# Reading a minibinder interface on a polyketide cyclase family protein

The target was a sequence from an Actinomycetota protein of the polyketide cyclase / dehydrase and lipid transport family: MPTVDLVDETYVVVERTRIAAVVADPQRWRAWWPGLDLAIFMDRGLDGIRWSVTGDLVGSCELWLEAHGDGVLVHYYLRADPTAPGSRSTARTLPDSSRGRREVDRLRRRQAMAWKRVIWALKDEMEGDRPPGESR

The starting design was a 78-residue minibinder: MKYEYYFKAQLSNGEYEIWIAIDEDDDISAFLVDNPDVEIEYFKTPNGRIVIVYFIDDEELARKVFKKLVKKLEELYR

Predicted starting complex, target first:
Amino acid sequence: MPTVDLVDETYVVVERTRIAAVVADPQRWRAWWPGLDLAIFMDRGLDGIRWSVTGDLVGSCELWLEAHGDGVLVHYYLRADPTAPGSRSTARTLPDSSRGRREVDRLRRRQAMAWKRVIWALKDEMEGDRPPGESR
Amino acid sequence: MKYEYYFKAQLSNGEYEIWIAIDEDDDISAFLVDNPDVEIEYFKTPNGRIVIVYFIDDEELARKVFKKLVKKLEELYR
């Protein structure tokens, strides 16, 4: 089980072709995932991209773009471990202790909130003005 | 005044996640939960929405908090 195992789903009112082009732009990846190197593992076009991940984390990342209503349900998957000091590809084993568990929780929370900031910024960019809010 | 909300059960670590998004002009204090078992983080989006995220590791508490938040949103916004 990877240390970071995140799943997120965010609805964005945008044409899928438009958001797929944004997701495929490597200049965006550098901004979205600072400290990570992403290499395309599988390019599914309008359906999204899977990347292998190295750098501060080692593992995999995926965006899946599901057409939904008048927009796109953006699925995010990050499955990775922190890397050992001096390596960008060797997974670090965190201690099985209360301190190690707190470090794991802090890392997971940091990654979860980092994605929230990214996807909401993208949502704002794609949607511009929004109609009055509705629940999902 | 616009809002959205979401409830995500069963994160891989057994946590439950709630988020709401409200207008920046709204009083965020109405949505802060004074409970040590509820962890809250929030941020402002570029367009001035406020996103409040709740992490809770107890299902019963998470569902109670979610119901209260949704009721409060529905009462404050029409």
């Amino acid at each position: 089980m990877p240390t970071v195992d995140l799943v997120d789903e965010t609805y964005v009112v945008v044409e899928r072709t438009r958001i797929a082009a944004v997701v495929a732009d490597p200049q965006r990846w550098r901004a979205w995932w600072p400290g990570l190197d992403l290499a395309i593992f599988m390019d599914r076009g309008l359906d999204g991209i899977r990347w292998s991940v190295t750098g501060d984390l080692v593992g995999s990342c995926e965006l899946w773009l599901e057409a939904h209503g008048d927009g796109v349900l953006v699925h995010y998957y990050l499955r990775a471990d922190p890397t050992a000091p001096g390596s960008r590809s060797t997974a670090r084993t965190l201690p099985d202790s209360s301190r190690g568990r707190r470090e794991v929780d802090r890392l997971r929370r940091r990654q979860a909130m980092a994605w929230k900031r990214v996807i909401w910024a993208l949502k704002d960019e794609m949607e511009g003005d929004r109609p009055p809010g509705e629940s999902r | 005044m616009k809002y959205e909300y979401y409830f995500k059960a069963q994160l891989s670590n057994g946590e439950y996640e709630i988020w709401i998004a409200i207008d920046e002009d709204d009083d965020i204090s109405a949505f802060l939960v004074d409970n040590p078992d509820v962890e809250i983080e929030y941020f402002k989006t570029p367009n001035g929405r406020i996103v409040i995220v709740y992490f809770i590791d107890d299902e019963e508490l998470a569902r109670k908090v979610f119901k209260k938040l949704v009721k409060k949103l529905e009462e404050l916004y029409r």

The site comprised a target helix, running roughly from Asp105 to Glu127, the loop after it, and a target strand around Asp5 to Asp8. The binder laid its four-stranded sheet across the helix. Every structure and binding effect described here was predicted by computation, not measured. Each mutant was compared with the baseline, meaning the best design up to that point.

## The sheet and turn facing the target helix

The first mutant was Ala21→Ile + Glu39→Trp + Thr45→Asn. Binder Ala21 and Thr45 had rested against target Trp120, Thr45 had also hydrogen-bonded to target Asp124, and Glu39 had formed a salt bridge with target Arg109. For this variant, the predicted affinity declined sharply. No reliable bound arrangement emerged, so crowding near Trp120 was only a possible cause, and no single edit could be blamed.

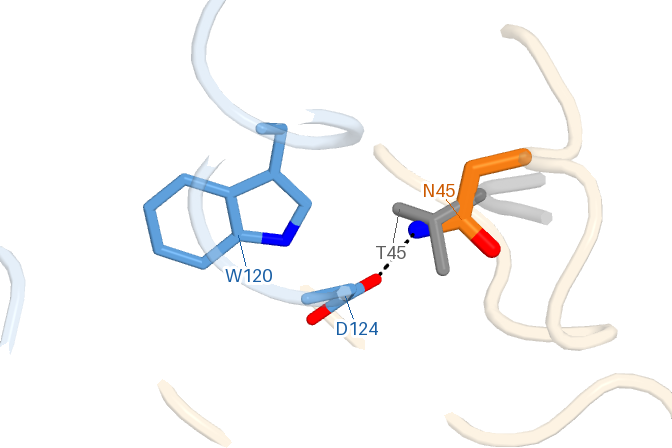
Thr45→Asn is shown with the old side chain in gray, the new one in orange, and target Trp120 and Asp124 in blue. Here and below, any dashes link polar atoms that lie close in one sampled model; a bond that most other predictions lack is treated as absent in the text.

Arg49→Asp reversed the charge of a binder residue that had just grazed target Asp124. Carrying this edit, the binder was predicted to bind far worse than the baseline, and it could not be placed on the target with confidence. A carboxylate so near Asp124 would plausibly be repelled where arginine had been attracted.

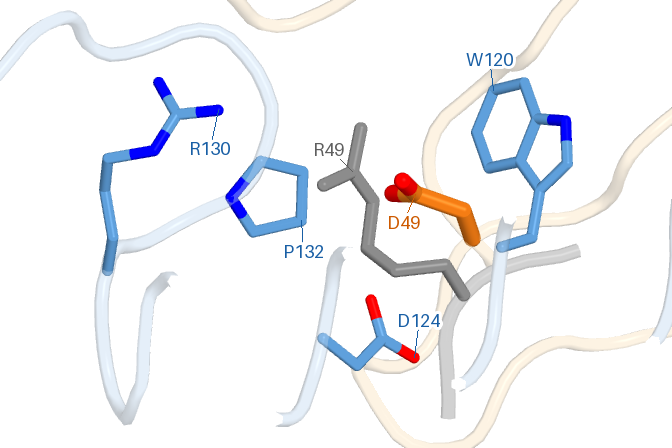
Arg49→Asp is shown with target Trp120, Asp124, Arg130 and Pro132.

Asn13→Glu + Asn47→Asp + Val53→Trp spanned the binder's face. Asn13 had touched target Arg108, Asn47 had hydrogen-bonded to target Asp124, and Val53 had sat against target Met113 and Lys116. With these edits, the binder was expected to bind much less tightly. Again there was no dependable model of the complex. Tryptophan may have overfilled the valine's space, or the new aspartate may have repelled Asp124.

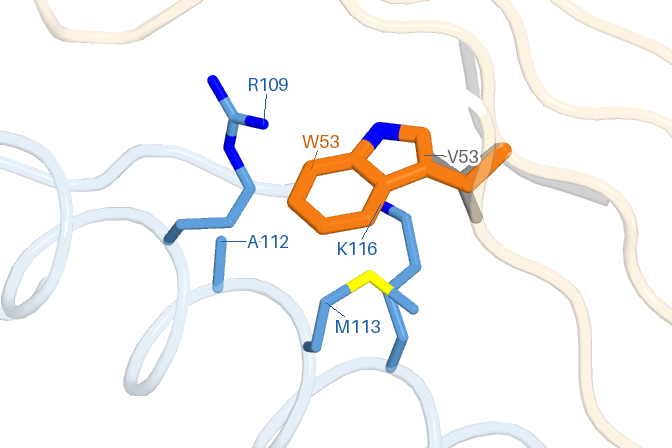
Val53→Trp is laid onto the earlier design's pose beside target Arg109, Ala112, Met113 and Lys116.

Next came Lys2→Tyr + Phe43→Leu + Asn47→Phe. Binder Lys2 had lacked a steady partner, Phe43 had reached target Met113, Lys116, Arg117 and Trp120, and Asn47 had bonded to target Asp124. For the binder carrying these edits, the modelled association was strongly disfavored relative to the baseline. Tyr2 found target Pro132, but Leu43 lost Met113 and Trp120. Phe47 kept its own backbone hydrogen bond to Asp124 while losing the bond to that residue's backbone. The loss of the broad ring at binder position 43 probably contributed, though it was not tested alone.

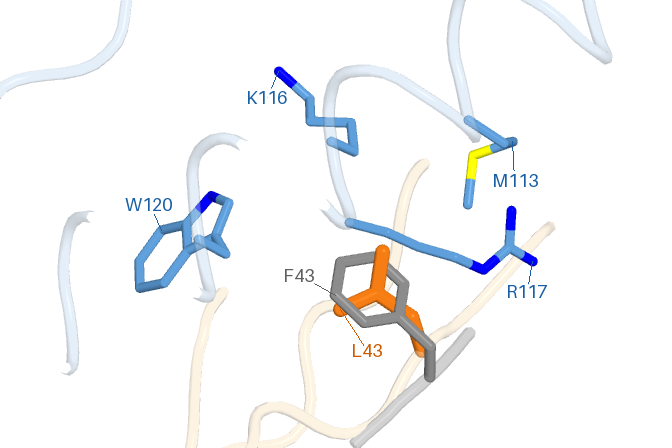
Phe43→Leu is shown among target Met113, Lys116, Arg117 and Trp120.

## Loops near the target strand and the start of the helix

Leu11→Pro altered a binder loop residue that had made no lasting contact. This edit was predicted to be beneficial for binding, and the mutant became the baseline. Pro11 lay against target Asp5 and Val7, while binder Phe55 gained contact with target Ala112. Because proline restricts the backbone, it may have held the loop in a shape that suited the target strand.

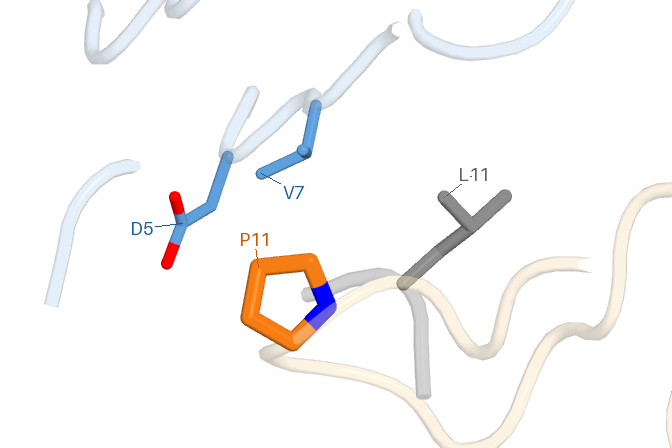
Leu11→Pro is shown beside target Asp5 and Val7, with the old binder laid onto the new pose.

Asn13→Ser + Asp57→Phe + Glu60→Lys followed. Binder Asn13 had touched target Arg108, Asp57 had sat close to the like charge of target Asp105, and Glu60, in a binder helix, had had no regular partner. For this variant, the computed affinity improved, and all three edits were carried forward. Ser13 kept the Arg108 contact and added a hydrogen bond, Phe57 leaned on Asp105, and Lys60 made no steady contact. Relief of repulsion between the aspartates was a reasonable explanation, but the credit could not be divided among the edits.

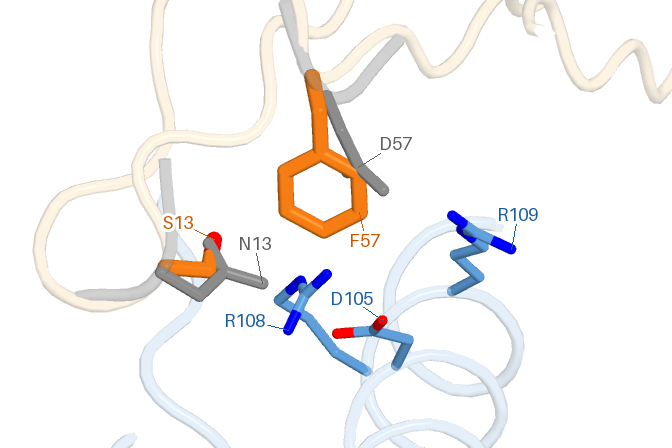
Asn13→Ser and Asp57→Phe are shown with target Asp105, Arg108 and Arg109.

## The acidic end of the target helix

Pro11→Lys + Arg49→Tyr + Val51→Met changed both ends of the interface. Binder Pro11 had touched target Asp5 and Val7, and Val51 had touched target Trp120. In this baseline, Arg49 also lay on Trp120 and, although near target Lys123, formed salt bridges with target Asp124 and Glu127. Carrying these edits, the binder was predicted to bind far worse, and its position on the target became uncertain. Removing the proline and the arginine's charge could each have been costly.

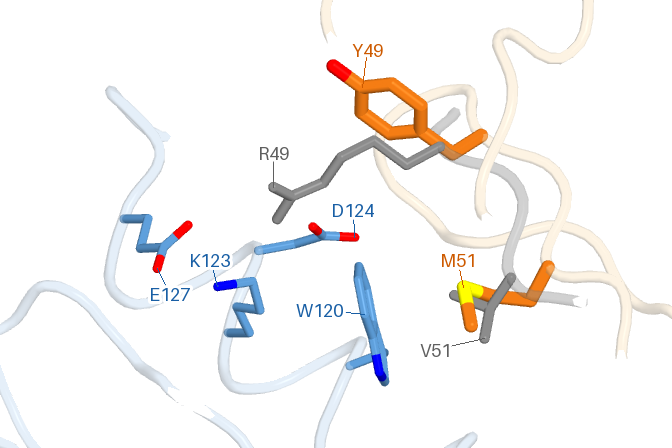
Arg49→Tyr and Val51→Met are shown with target Trp120, Lys123, Asp124 and Glu127.

Asn47→Arg replaced a binder turn residue that had touched target Asp124 and bonded to it through its own backbone. With this edit, the binder was expected to bind about as tightly, and the baseline was unchanged. Arg47 preserved those interactions and also hydrogen-bonded to the backbone of target Gly128. A bond made by the main chain can survive a change of side chain, which may explain the tolerance.

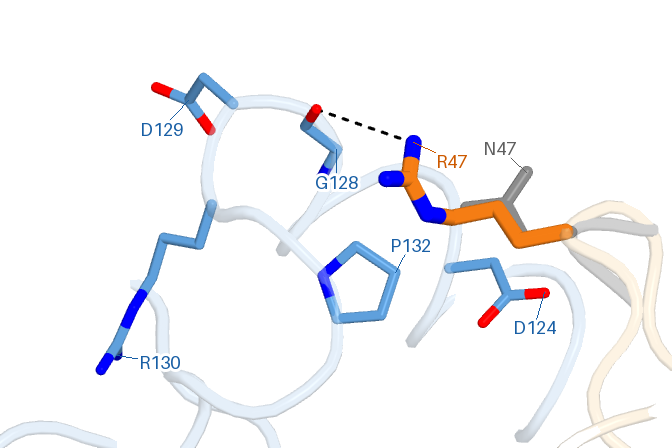
Asn47→Arg is shown with target Asp124, Gly128, Asp129, Arg130 and Pro132.

## The binder's first strand

Gln10→Ser shortened a binder residue that had lain against target Leu6 and hydrogen-bonded to the backbone of target Val7. Relative to the baseline, the edit was predicted to be highly detrimental to binding. Ser10 held neither interaction, and neighboring Pro11 lost target Asp5 and Val7. New hydrogen bonds from binder Tyr6, Lys8 and Ser13 did not compensate. Serine was probably too short to secure this edge of the interface.

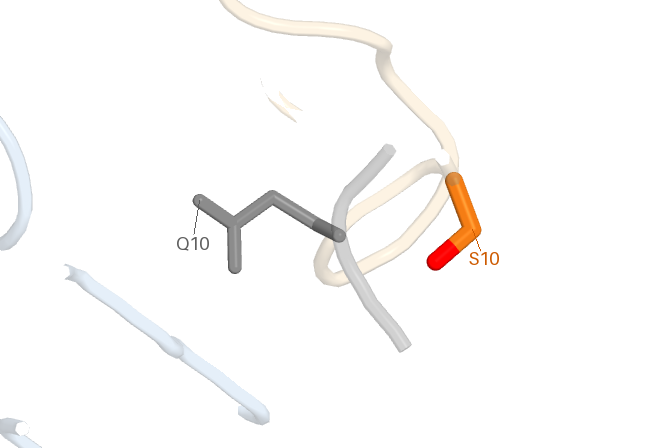
Gln10→Ser is shown with the old binder laid onto the new pose and no target residue near enough to draw.

Tyr6→Gly removed a binder ring that had rested on target Glu9. For this variant, the predicted affinity improved, and it became the baseline. Gly6 made no steady contact, while binder Glu15 gained packing against target Arg108. The salt bridges from binder Lys8 to target Glu9 and from binder Glu17 to target Lys116 disappeared. These contacts did not readily explain the gain, although removing bulk may have let the sheet settle differently.

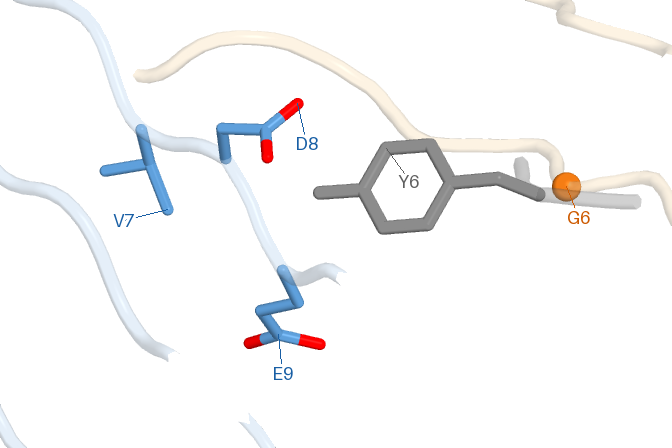
Tyr6→Gly is shown beside target Val7, Asp8 and Glu9.

## Aromatic residues over the early turns of the helix

Phe55→Tyr added a hydroxyl to a binder ring that had covered target Arg109, Ala112 and Met113. For the binder carrying this edit, the computed association was on par with the baseline, which was retained. Tyr55 kept Arg109 and Met113 but lost Ala112, and binder Glu17 regained its salt bridge to target Lys116. The ring common to both residues seemed to supply what mattered.

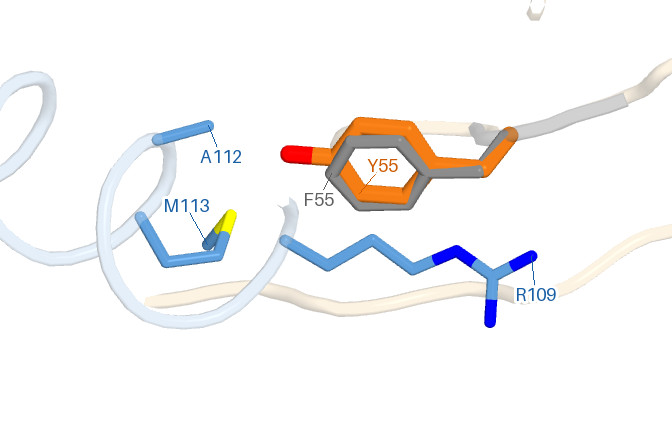
Phe55→Tyr is shown with target Arg109, Ala112 and Met113.

Phe57→Trp enlarged the binder residue that had leaned on target Asp105. Carrying this edit, the binder was predicted to bind much like the baseline, so Phe57 stayed. Trp57 touched the same aspartate. Elsewhere, binder Lys8 regained target Glu9, while Pro11 and Glu15 lost packing against target Asp5 and Arg108, respectively. The larger ring apparently found nothing further to grip.

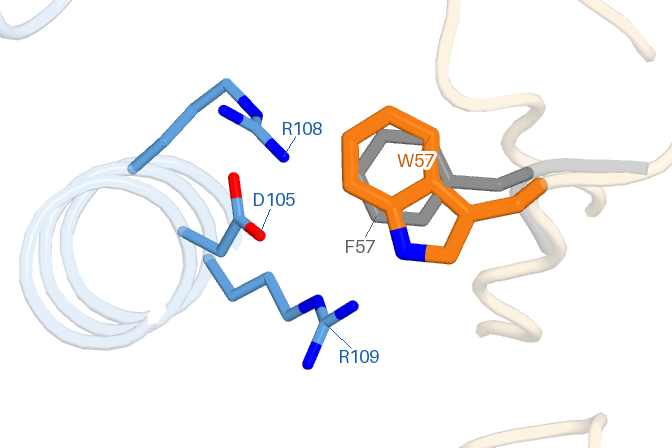
Phe57→Trp is shown with target Asp105, Arg108 and Arg109.

## The edges and middle of the sheet

Gln10→Tyr + Val33→Ile + Pro46→Lys came next. Binder Gln10 had engaged target Leu6 and Val7, Val33 had had no stable contact, and Pro46 had sat against target Ala121 and Asp124. With these edits, the binder was expected to bind far less tightly. Tyr10 kept Leu6 but lost the Val7 hydrogen bond, and binder Pro11 and Ser12 lost packing against the target strand. Lys46 exchanged the proline's packing for a backbone hydrogen bond to Asp124, and Ile33 remained unengaged. The disturbance at either edge could have been responsible.

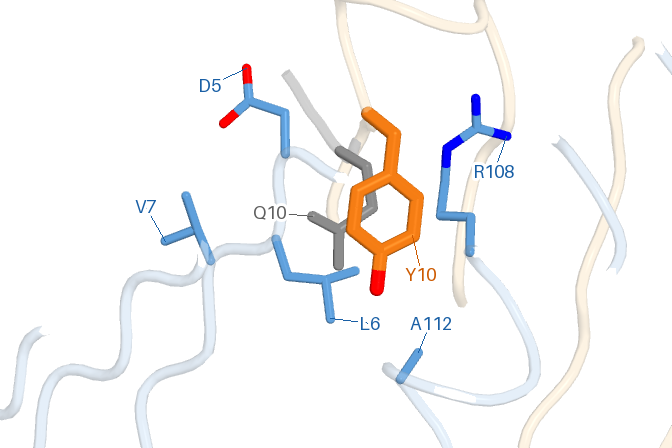
Gln10→Tyr is shown with target Asp5, Leu6, Val7, Arg108 and Ala112.

Before Tyr3→Phe + Ala21→Leu + Phe55→Leu, binder Tyr3 had brushed target Pro132, Ala21 had met target Trp120, and Phe55 had covered target Arg109, Ala112 and Met113. For the binder carrying these edits, the predicted association was heavily disfavored relative to the baseline. Phe3 had no steady partner, Leu21 still met Trp120, and Leu55 retained only Arg109. Binder Gln10 and Glu15 lost target Leu6 and Arg108, respectively, although salt bridges formed elsewhere. Less coverage at position 55 and more bulk at position 21 may both have worsened the fit.

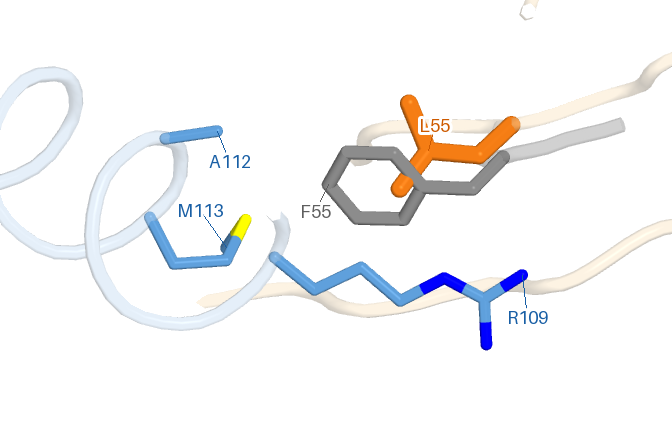
Phe55→Leu is shown with target Arg109, Ala112 and Met113.

Tyr3→Leu + Ala21→Val + Glu41→Phe revisited the binder residues beside target Pro132 and Trp120, together with Glu41, which had touched target Met113. The combination was predicted to be detrimental to binding relative to the baseline. Leu3 made no lasting contact, Val21 stayed on Trp120, and Phe41 reached target Arg109 as well as Met113. Binder Gln10 and Glu15 again lost target Leu6 and Arg108. Every mutant that enlarged Ala21 had fared worse, suggesting limited room there, but each had also carried other edits.

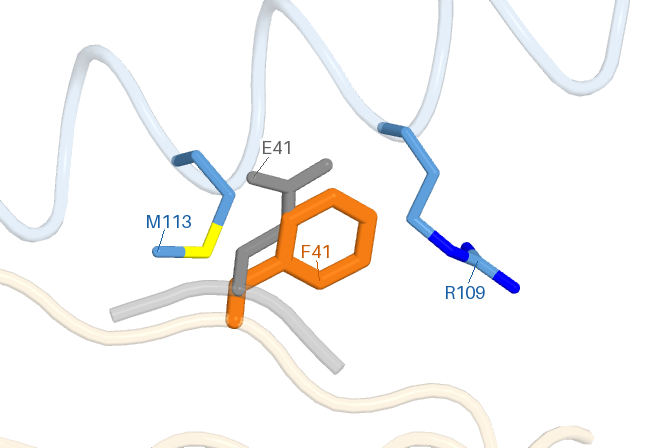
Glu41→Phe is shown with target Arg109 and Met113.

Gln10→Arg placed a longer, charged side chain where the binder had touched target Leu6 and bonded to the Val7 backbone. For this variant, the modelled affinity declined. Arg10 kept the hydrogen bond but lost Leu6, and binder Pro11 lost target Asp5 and Val7. Of the residues tried here, only glutamine combined the packing with the hydrogen bond, which probably helped seat the adjacent proline.

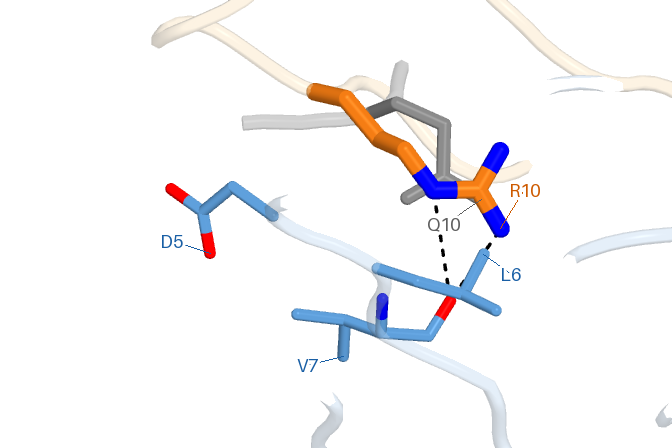
Gln10→Arg is shown with target Asp5, Leu6 and Val7.

## The whole interface

The best design carried Tyr6→Gly + Leu11→Pro + Asn13→Ser + Asp57→Phe + Glu60→Lys and was predicted to bind far better than the starting design, with a confidently modelled interface.

Its sequence was: MKYEYGFKAQPSSGEYEIWIAIDEDDDISAFLVDNPDVEIEYFKTPNGRIVIVYFIFDEKLARKVFKKLVKKLEELYR

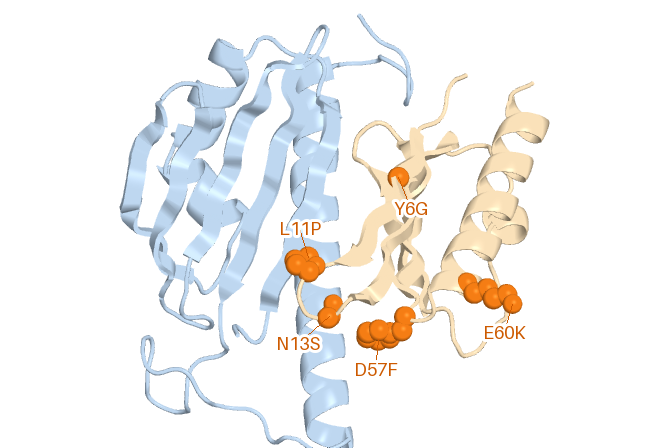
The final complex is shown with the target in pale blue, the binder in pale orange, and side chains that differ from the start as orange spheres.

Along the target helix, the predictions favored a nonpolar binder face. Trp19, Phe43, Val53 and Phe55 covered the stretch from target Arg109 to Trp120, with compact Ala21, Thr45 and Val51 around Trp120. Several of these were changed only in combination, and Trp19 never was. Charge appeared to matter at both ends: the favored design had Arg49 facing target Asp124 and Glu127, and an uncharged aromatic at position 57 beside target Asp105. Along the target strand, the predictions favored glutamine at binder position 10, proline at 11, and glycine over tyrosine at 6.

The predictions tolerated binder Arg47, Tyr55 and Trp57 without rewarding them. They argued most directly against an acid at position 49 and against replacing Gln10, and more tentatively against enlarging Ala21 or Val53 or trading the rings at 43 and 55 for leucine.